# Fitting a nanobody to tail protein X

A protein surface that mixes charged and nonpolar groups poses a double problem: a binder must cover the oily patches without stranding a charge away from water or a partner. Tail protein X from Gammaproteobacteria offers such a surface, built from helices, loops and strands.

Target sequence: MRCNVRYRTKTGDMLDAICHVYYKGRPNATEAVLEANPFLAKVGPLLPEGTLIELPDLPSLEDKSTVVLWS

Starting nanobody: QVQLVESGGGLVQAGGSLRLSCAASGRTSSIVTMGWFRQAPGKERDIVAAIAVSSGRTYYADSVKGRFTISRDNAKNTVYLQMNSLKPEDTAVYYCNAKVKREYEFDLENSWGQGTQVTVSS

A model of the two together, with the target as the first chain:
Amino acid sequence: MRCNVRYRTKTGDMLDAICHVYYKGRPNATEAVLEANPFLAKVGPLLPEGTLIELPDLPSLEDKSTVVLWS
Amino acid sequence: QVQLVESGGGLVQAGGSLRLSCAASGRTSSIVTMGWFRQAPGKERDIVAAIAVSSGRTYYADSVKGRFTISRDNAKNTVYLQMNSLKPEDTAVYYCNAKVKREYEFDLENSWGQGTQVTVSS
Repeated sequence: MRCNVRYRTKTGDMLDAICHVYYKGRPNATEAVLEANPFLAKVGPLLPEGTLIELPDLPSLEDKSTVVLWS
Repeated sequence: QVQLVESGGGLVQAGGSLRLSCAASGRTSSIVTMGWFRQAPGKERDIVAAIAVSSGRTYYADSVKGRFTISRDNAKNTVYLQMNSLKPEDTAVYYCNAKVKREYEFDLENSWGQGTQVTVSS
């Protein structure tokens, strides 16, 4: 069983920016995080300070094909 | 370190317009969000508008929607706040803010400018 990373927001945190940094620019990361944190959709794109966010593991899209060549 | 310098504040009549600018310097590649907060005397510093660098998504406080527009320079070093249809209740010190990622761990830190006064007379 795997526990998600939790992040507590600071003043001025936008969900898009949190997701971009944590998931290293993965597309659709914000949507995946909203599925794991359903009440955040009602909050809007800027999150109140102290909001607790679950950051689920998501499959990496960048690593899939390059591992084959290992160079 | 990121340094933020605001400009463009001043005195304006109700219904008028001002454009605030905020120039960022230093480790600007680490900036992930830029925005504007404001603080009136005796009140807490409140969010006005923000823009996420990676997505371009914007946020506006309800009190300024439709009147204020945040934008960012293509060079990614300067953010603007166009303020139209100004009201006396917009009177405040406006602070530029940048959210900055840390290099070796997941953390996002605030950096703040010194503030610029906006005064809207009735």

Numbering runs sequentially along each chain rather than following an antibody scheme. All structures and binding outcomes here come from computation, not measurement. Each trial makes replacements in the running best, initially the starting nanobody, and is compared with it.

## The spread of contacts across the binding loops

Trial 1 is R57Y/K101E. Binder Arg57, in CDR2, forms a salt bridge with target Asp16 and lies against target Pro45, while Lys101, in CDR3, touches target Val21. The pair is predicted to impair binding. No reliable placement emerges; tyrosine's inability to pair charges with the aspartate is one possible cause.

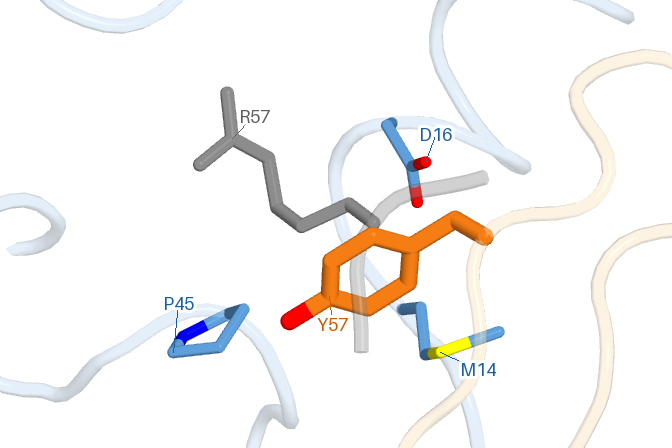
R57Y near target Met14, Asp16 and Pro45, with the old side chain gray, the new one orange and target residues blue. The close-ups each come from a single predicted structure, whose polar contacts are dashed; a bond that most other predictions lack is treated as absent in the text.

Trial 2, Y59N/F106L, replaces two rings. Binder Tyr59, in CDR2, covers target Pro45 and Leu46, and Phe106, in CDR3, meets target Tyr7, Val21, Tyr22 and Leu55. The result is predicted to be severely damaging, with no dependable model of the complex. Both patches probably lose nonpolar cover, although the effects cannot be separated.

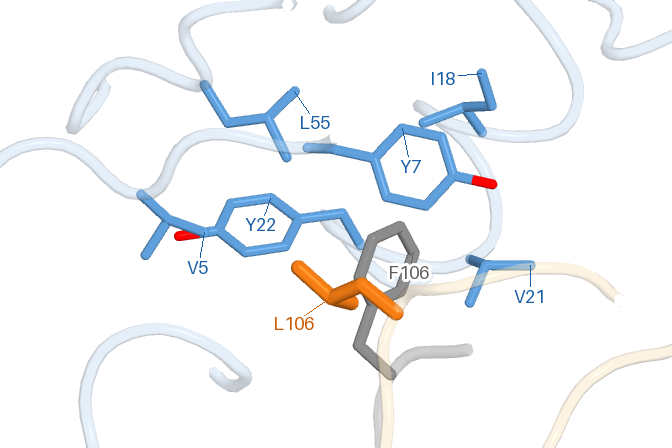
F106L with target Val5, Tyr7, Ile18, Val21, Tyr22 and Leu55.

Trial 3 combines T33V/K101E. Binder Thr33, in CDR1, rests on target Met14, and Lys101 on target Val21. This variant is predicted to bind better and becomes the running best. Both contacts persist. Valine exchanges threonine's hydroxyl for a methyl, which may suit methionine, though either replacement could be responsible. The acceptance of Glu101 also points toward R57Y as the trouble in trial 1.

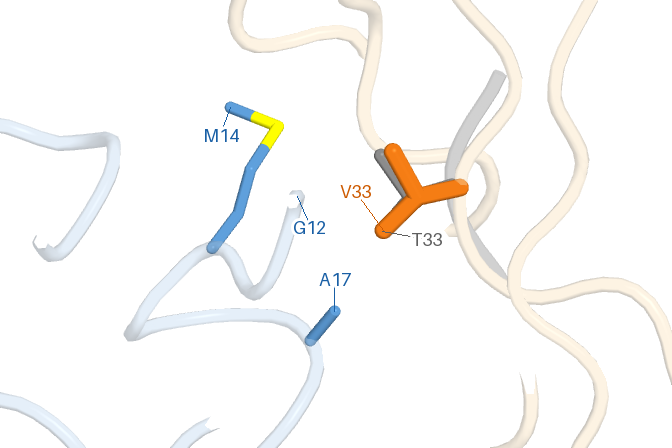
T33V with target Gly12, Met14 and Ala17.

## CDR1 and CDR2 around target Met14, Asp16 and Pro45

In trial 4, T58I/Y59P, the binder gives up a threonine that grazes target Met14 and Pro45 and the tyrosine over target Pro45 and Leu46. The change is predicted to be deleterious. Pro59 keeps those partners and adds Met14, but Ile58 makes no lasting contact, and binder Val32 leaves target Ala17. Proline's constrained backbone may shift the fit.

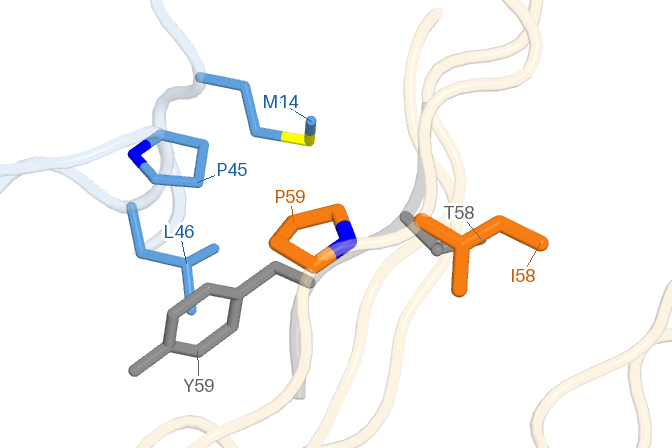
Y59P and T58I with target Met14, Pro45 and Leu46.

Trial 5 introduces R57K/Y59T. Binder Arg57 now touches target Met14 as well as Asp16 and Pro45, and Tyr59 still covers Pro45 and Leu46. The variant is predicted to bind far worse and cannot be placed with confidence. Lysine preserves the charge, whereas threonine offers little of the ring's surface, making position 59 the likelier problem.

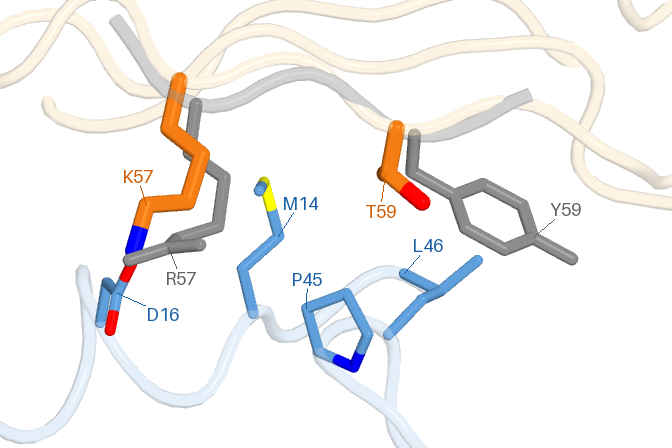
R57K and Y59T with target Met14, Asp16, Pro45 and Leu46.

Trial 6, R57K/Y59L, alters the same contacts with a larger, nonpolar residue at 59. It is predicted to be strongly deleterious, again leaving the binding geometry uncertain. Hydrophobicity alone may not substitute for a flat ring, though the lysine could contribute.

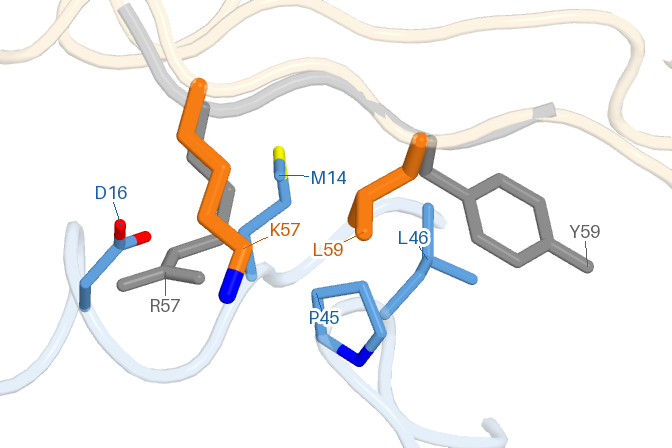
Y59L and R57K, laid onto the earlier design's pose, with target Met14, Asp16, Pro45 and Leu46.

Trial 7 makes V32I/I51V. Binder Val32, in CDR1, sits against target Ala17 and Val21, and Ile51, in CDR2, only brushes target Met14. These conservative replacements are predicted to impair binding. Both residues keep their partners, so the contacts do not explain the loss.

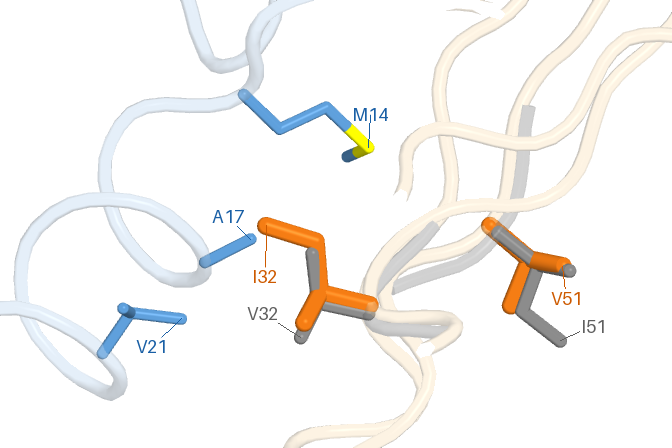
V32I and I51V with target Met14, Ala17 and Val21.

## The target's helix and its adjoining loop

Trial 8 is S54I/K99V. Binder Ser54, in CDR2, touches target His20. Lys99, in CDR3, hydrogen-bonds to the backbone of target Thr11, lies along Gly12 and forms a salt bridge with Asp13. The pair is predicted to be highly damaging, and no convincing complex results. Valine can supply neither of lysine's polar bonds, a plausible cause, though isoleucine might also crowd the histidine.

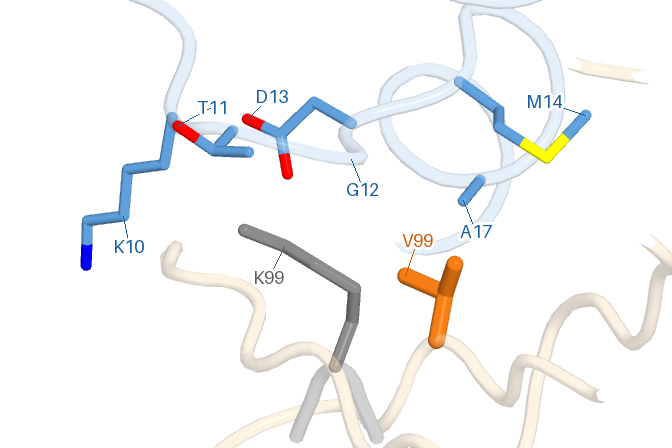
K99V with target Lys10, Thr11, Gly12, Asp13, Met14 and Ala17.

Trial 9, S54P/N110D, replaces the serine beside target His20 and a CDR3 asparagine that hydrogen-bonds to the backbone of target Thr11. It is predicted to be beneficial, and both replacements enter the running best. Pro54 stays against His20, while Asp110 loses the hydrogen bond and only skims Thr11. Binder Phe106 gains target Ile18, and binder Arg102 approaches the like-charged target Lys10. Proline may stiffen CDR2 usefully, but its contribution is not isolated.

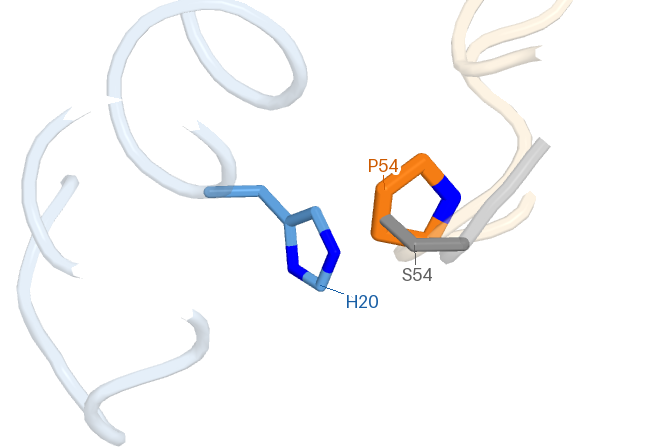
S54P beside target His20.

Trial 10 pairs S55R/F106L. Binder Ser55, in CDR2, hydrogen-bonds to target Asp16, and Phe106 contacts target Tyr7, Ile18, Val21, Tyr22 and Leu55. The combination is predicted to improve binding and is carried forward. Arg55 forms salt bridges with target Asp16 and Glu31, a likely source of the gain. Leu106 retains Tyr7, Val21 and Tyr22; binder Leu108 moves from Val21 to Ile18, and Tyr59 loses Pro45. Since leucine is accommodated here, Y59N looks the likelier liability in trial 2.

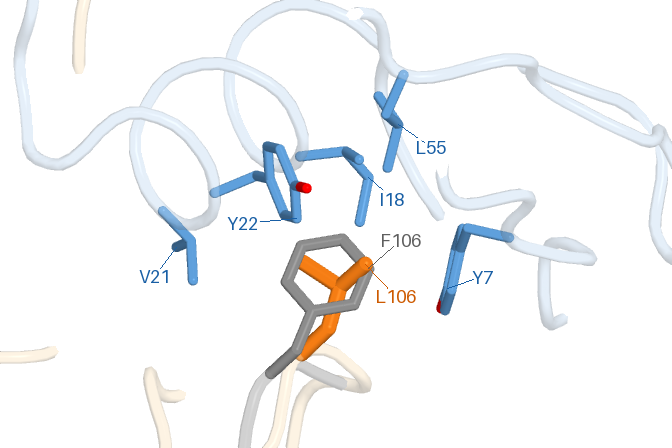
F106L with target Tyr7, Ile18, Val21, Tyr22 and Leu55.

## Charge pairs and nonpolar patches

Trial 11, K99E/D107V, changes binder Lys99, paired with target Asp13, and CDR3's Asp107, which pairs with target Lys10 and touches Tyr7. The variant is predicted to bind much worse, with no trustworthy orientation. Both salt bridges become impossible, and glutamate would probably repel Asp13.

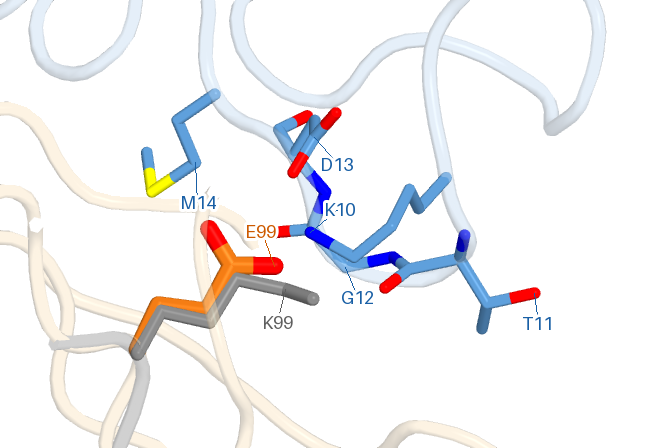
K99E with target Lys10, Thr11, Gly12, Asp13 and Met14.

Trial 12 makes Y59L/L106K, where binder Tyr59 contacts target Leu46 and Leu106 contacts target Tyr7, Val21 and Tyr22. This is predicted to impair binding severely, and the model finds no secure fit. Losing the ring and bringing a charge onto a largely nonpolar patch could each be costly.

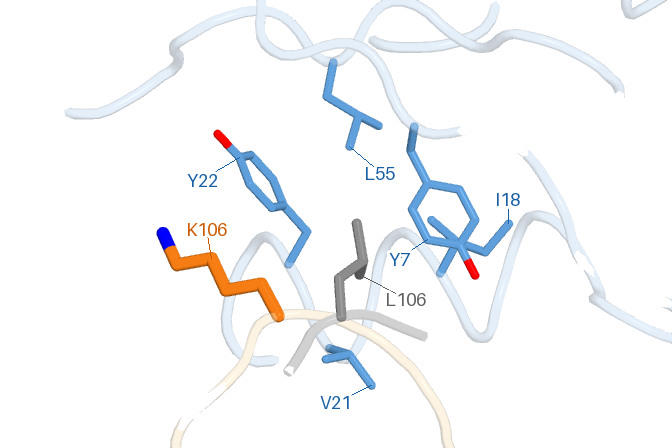
L106K with target Tyr7, Ile18, Val21, Tyr22 and Leu55.

Trial 13 is R57K/Y59F, at the binder arginine that meets target Asp16 and Pro45 and the tyrosine on target Leu46. It is predicted to be neutral, leaving the running best unchanged. Lys57 keeps Pro45 but loses the salt bridge, while Phe59 covers both Pro45 and Leu46. Tyrosine's hydroxyl appears dispensable. Comparison with trials 5 and 6 suggests that the ring matters, although the background now includes Arg55, which may compensate at Asp16.

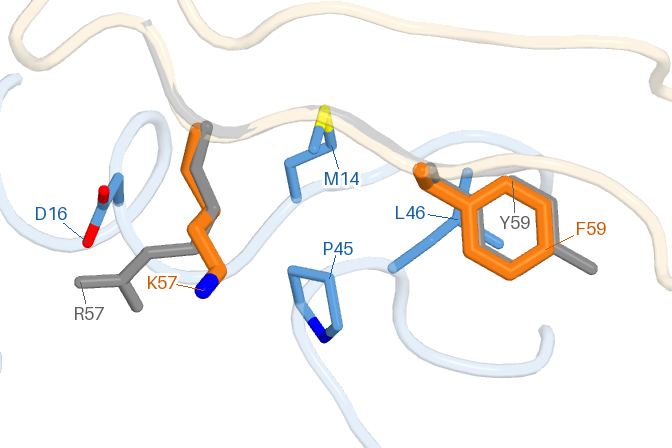
R57K and Y59F with target Met14, Asp16, Pro45 and Leu46.

Trial 14 introduces A52W/D107I. Binder Ala52, in CDR2, lies against target Met14, and Asp107 pairs with target Lys10. The replacements are predicted to be very damaging, yielding no credible arrangement. Tryptophan probably overfills alanine's space, and isoleucine cannot sustain the salt bridge.

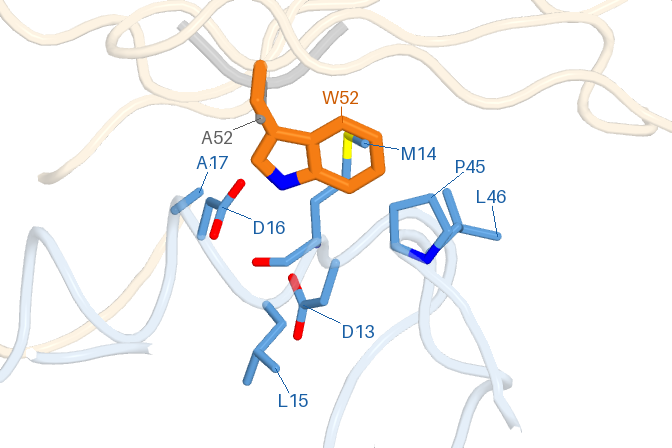
A52W, laid onto the earlier design's pose, with target Asp13, Met14, Leu15, Asp16, Ala17, Pro45 and Leu46.

## CDR3 and the contacts flanking it

Trial 15, K99S/E101W, replaces the binder lysine that engages target Thr11 through Asp13 and the glutamate on target Val21. It is predicted to bind far worse, and its placement is unresolved. Serine is polar but probably too short, and lacks the charge for Asp13; tryptophan's bulk may add to the damage.

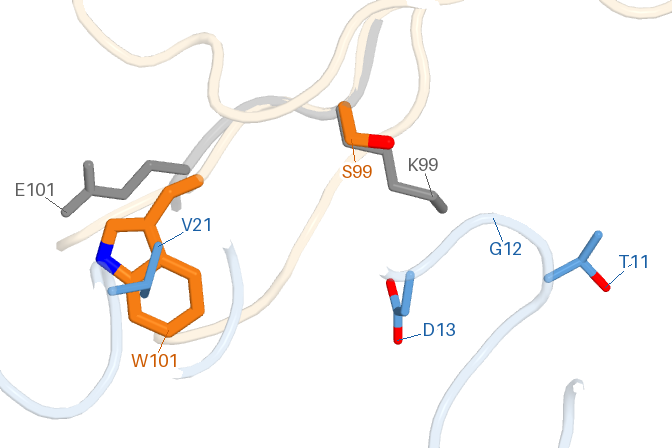
K99S and E101W, laid onto the earlier design's pose, with target Thr11, Gly12, Asp13 and Val21.

Trial 16 combines T58Y/D107V. Binder Thr58 grazes target Met14 and Pro45, while Asp107 meets target Tyr7 and Lys10. The pair is predicted to be deleterious. Tyr58 remains peripheral, and Val107 only brushes Lys10. Binder Arg102 moves away from that lysine, and Leu108 trades target Ile18 for Val21. The missing salt bridge is the simplest explanation, and the milder loss than in trial 11 suggests that K99E did additional harm there.

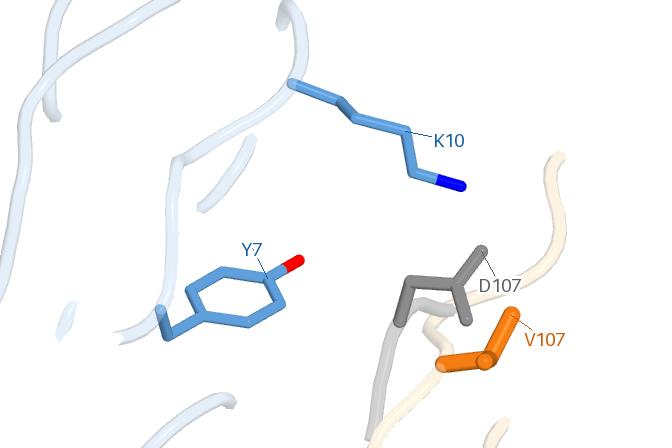
D107V with target Tyr7 and Lys10.

Trial 17 is R57S/L106F. Binder Arg57 meets target Asp16 and Pro45, and Leu106 rests on target Tyr7, Val21 and Tyr22. The variant is predicted to bind much worse. Ser57 hydrogen-bonds to Asp16 but loses the salt bridge and Pro45. Phe106 adds target Leu55, and binder Arg102 and Leu108 shift as in trial 16. Since phenylalanine served in earlier designs, serine is the stronger suspect, lacking the length and charge that arginine and lysine share.

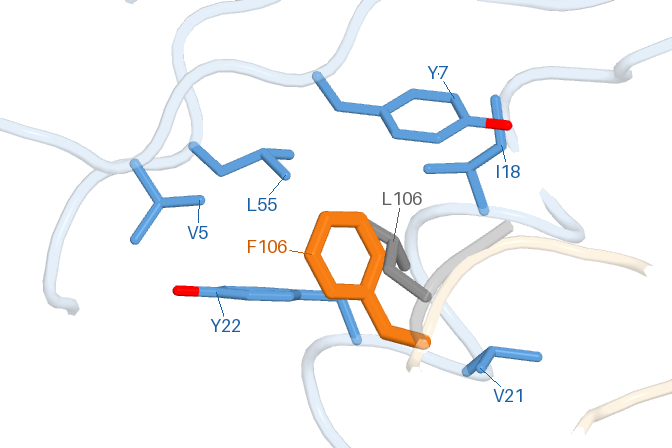
L106F with target Val5, Tyr7, Ile18, Val21, Tyr22 and Leu55.

Trial 18, P54L/D107W, changes the binder proline against target His20 and the aspartate beside target Tyr7 and Lys10. It is predicted to be strongly deleterious, with no well-defined complex. Tryptophan forfeits the charge pair, and leucine may crowd His20 or loosen the loop.

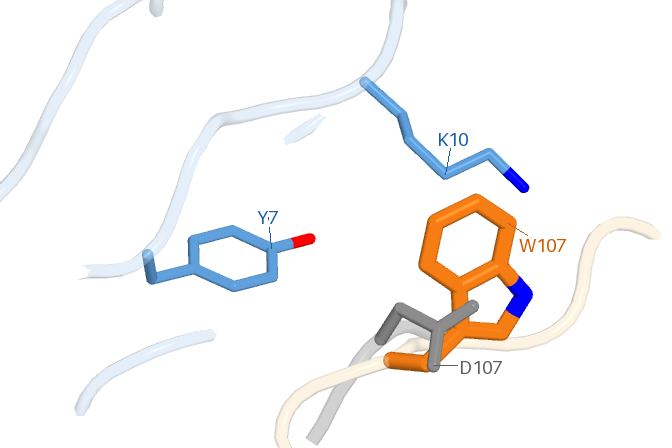
D107W with target Tyr7 and Lys10.

## What this target asks of a binder

The best design overall comes from trial 10 and carries T33V/S54P/S55R/K101E/F106L/N110D. It is predicted to bind far better than the starting nanobody, with moderate confidence in the modelled interface.

Final sequence: QVQLVESGGGLVQAGGSLRLSCAASGRTSSIVVMGWFRQAPGKERDIVAAIAVPRGRTYYADSVKGRFTISRDNAKNTVYLQMNSLKPEDTAVYYCNAKVEREYELDLEDSWGQGTQVTVSS

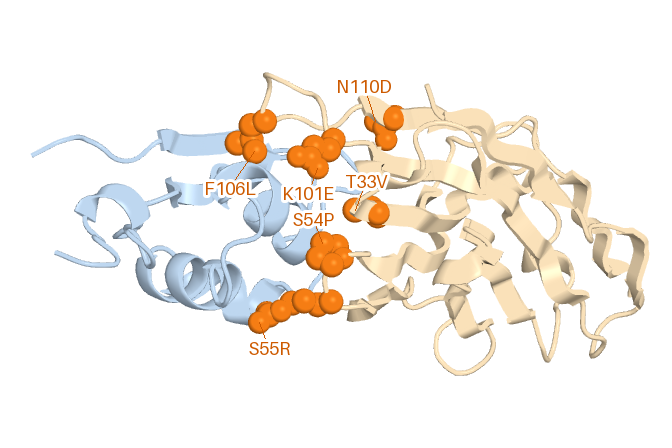
The whole final complex, with the target pale blue, the binder pale orange and side chains that differ from the start as orange spheres.

Because every trial changes two residues, preferences at single positions remain inferences. The predictions favor complementary charges: binder Lys99 for target Asp13 and the Thr11 backbone, Asp107 for target Lys10, Arg55 for target Asp16 and Glu31, and a long, basic residue at 57 near target Asp16 and Pro45.

Between these, they favor well-fitted nonpolar groups: tyrosine or phenylalanine at binder position 59 over target Leu46, leucine or possibly phenylalanine at 106 against target Tyr7, Val21 and Tyr22, and compact Val32, Val33, Ala52 and Pro54 along the target from Met14 to Val21. Binder Leu108 and the framework residues Phe37 and Ile47 also make contact but remain untested.

The predictions argue against removing the charge at 99 or 107, shortening 57 or losing the ring at 59. Less certainly, they discourage a charge at 106 and added bulk at 52 or 54.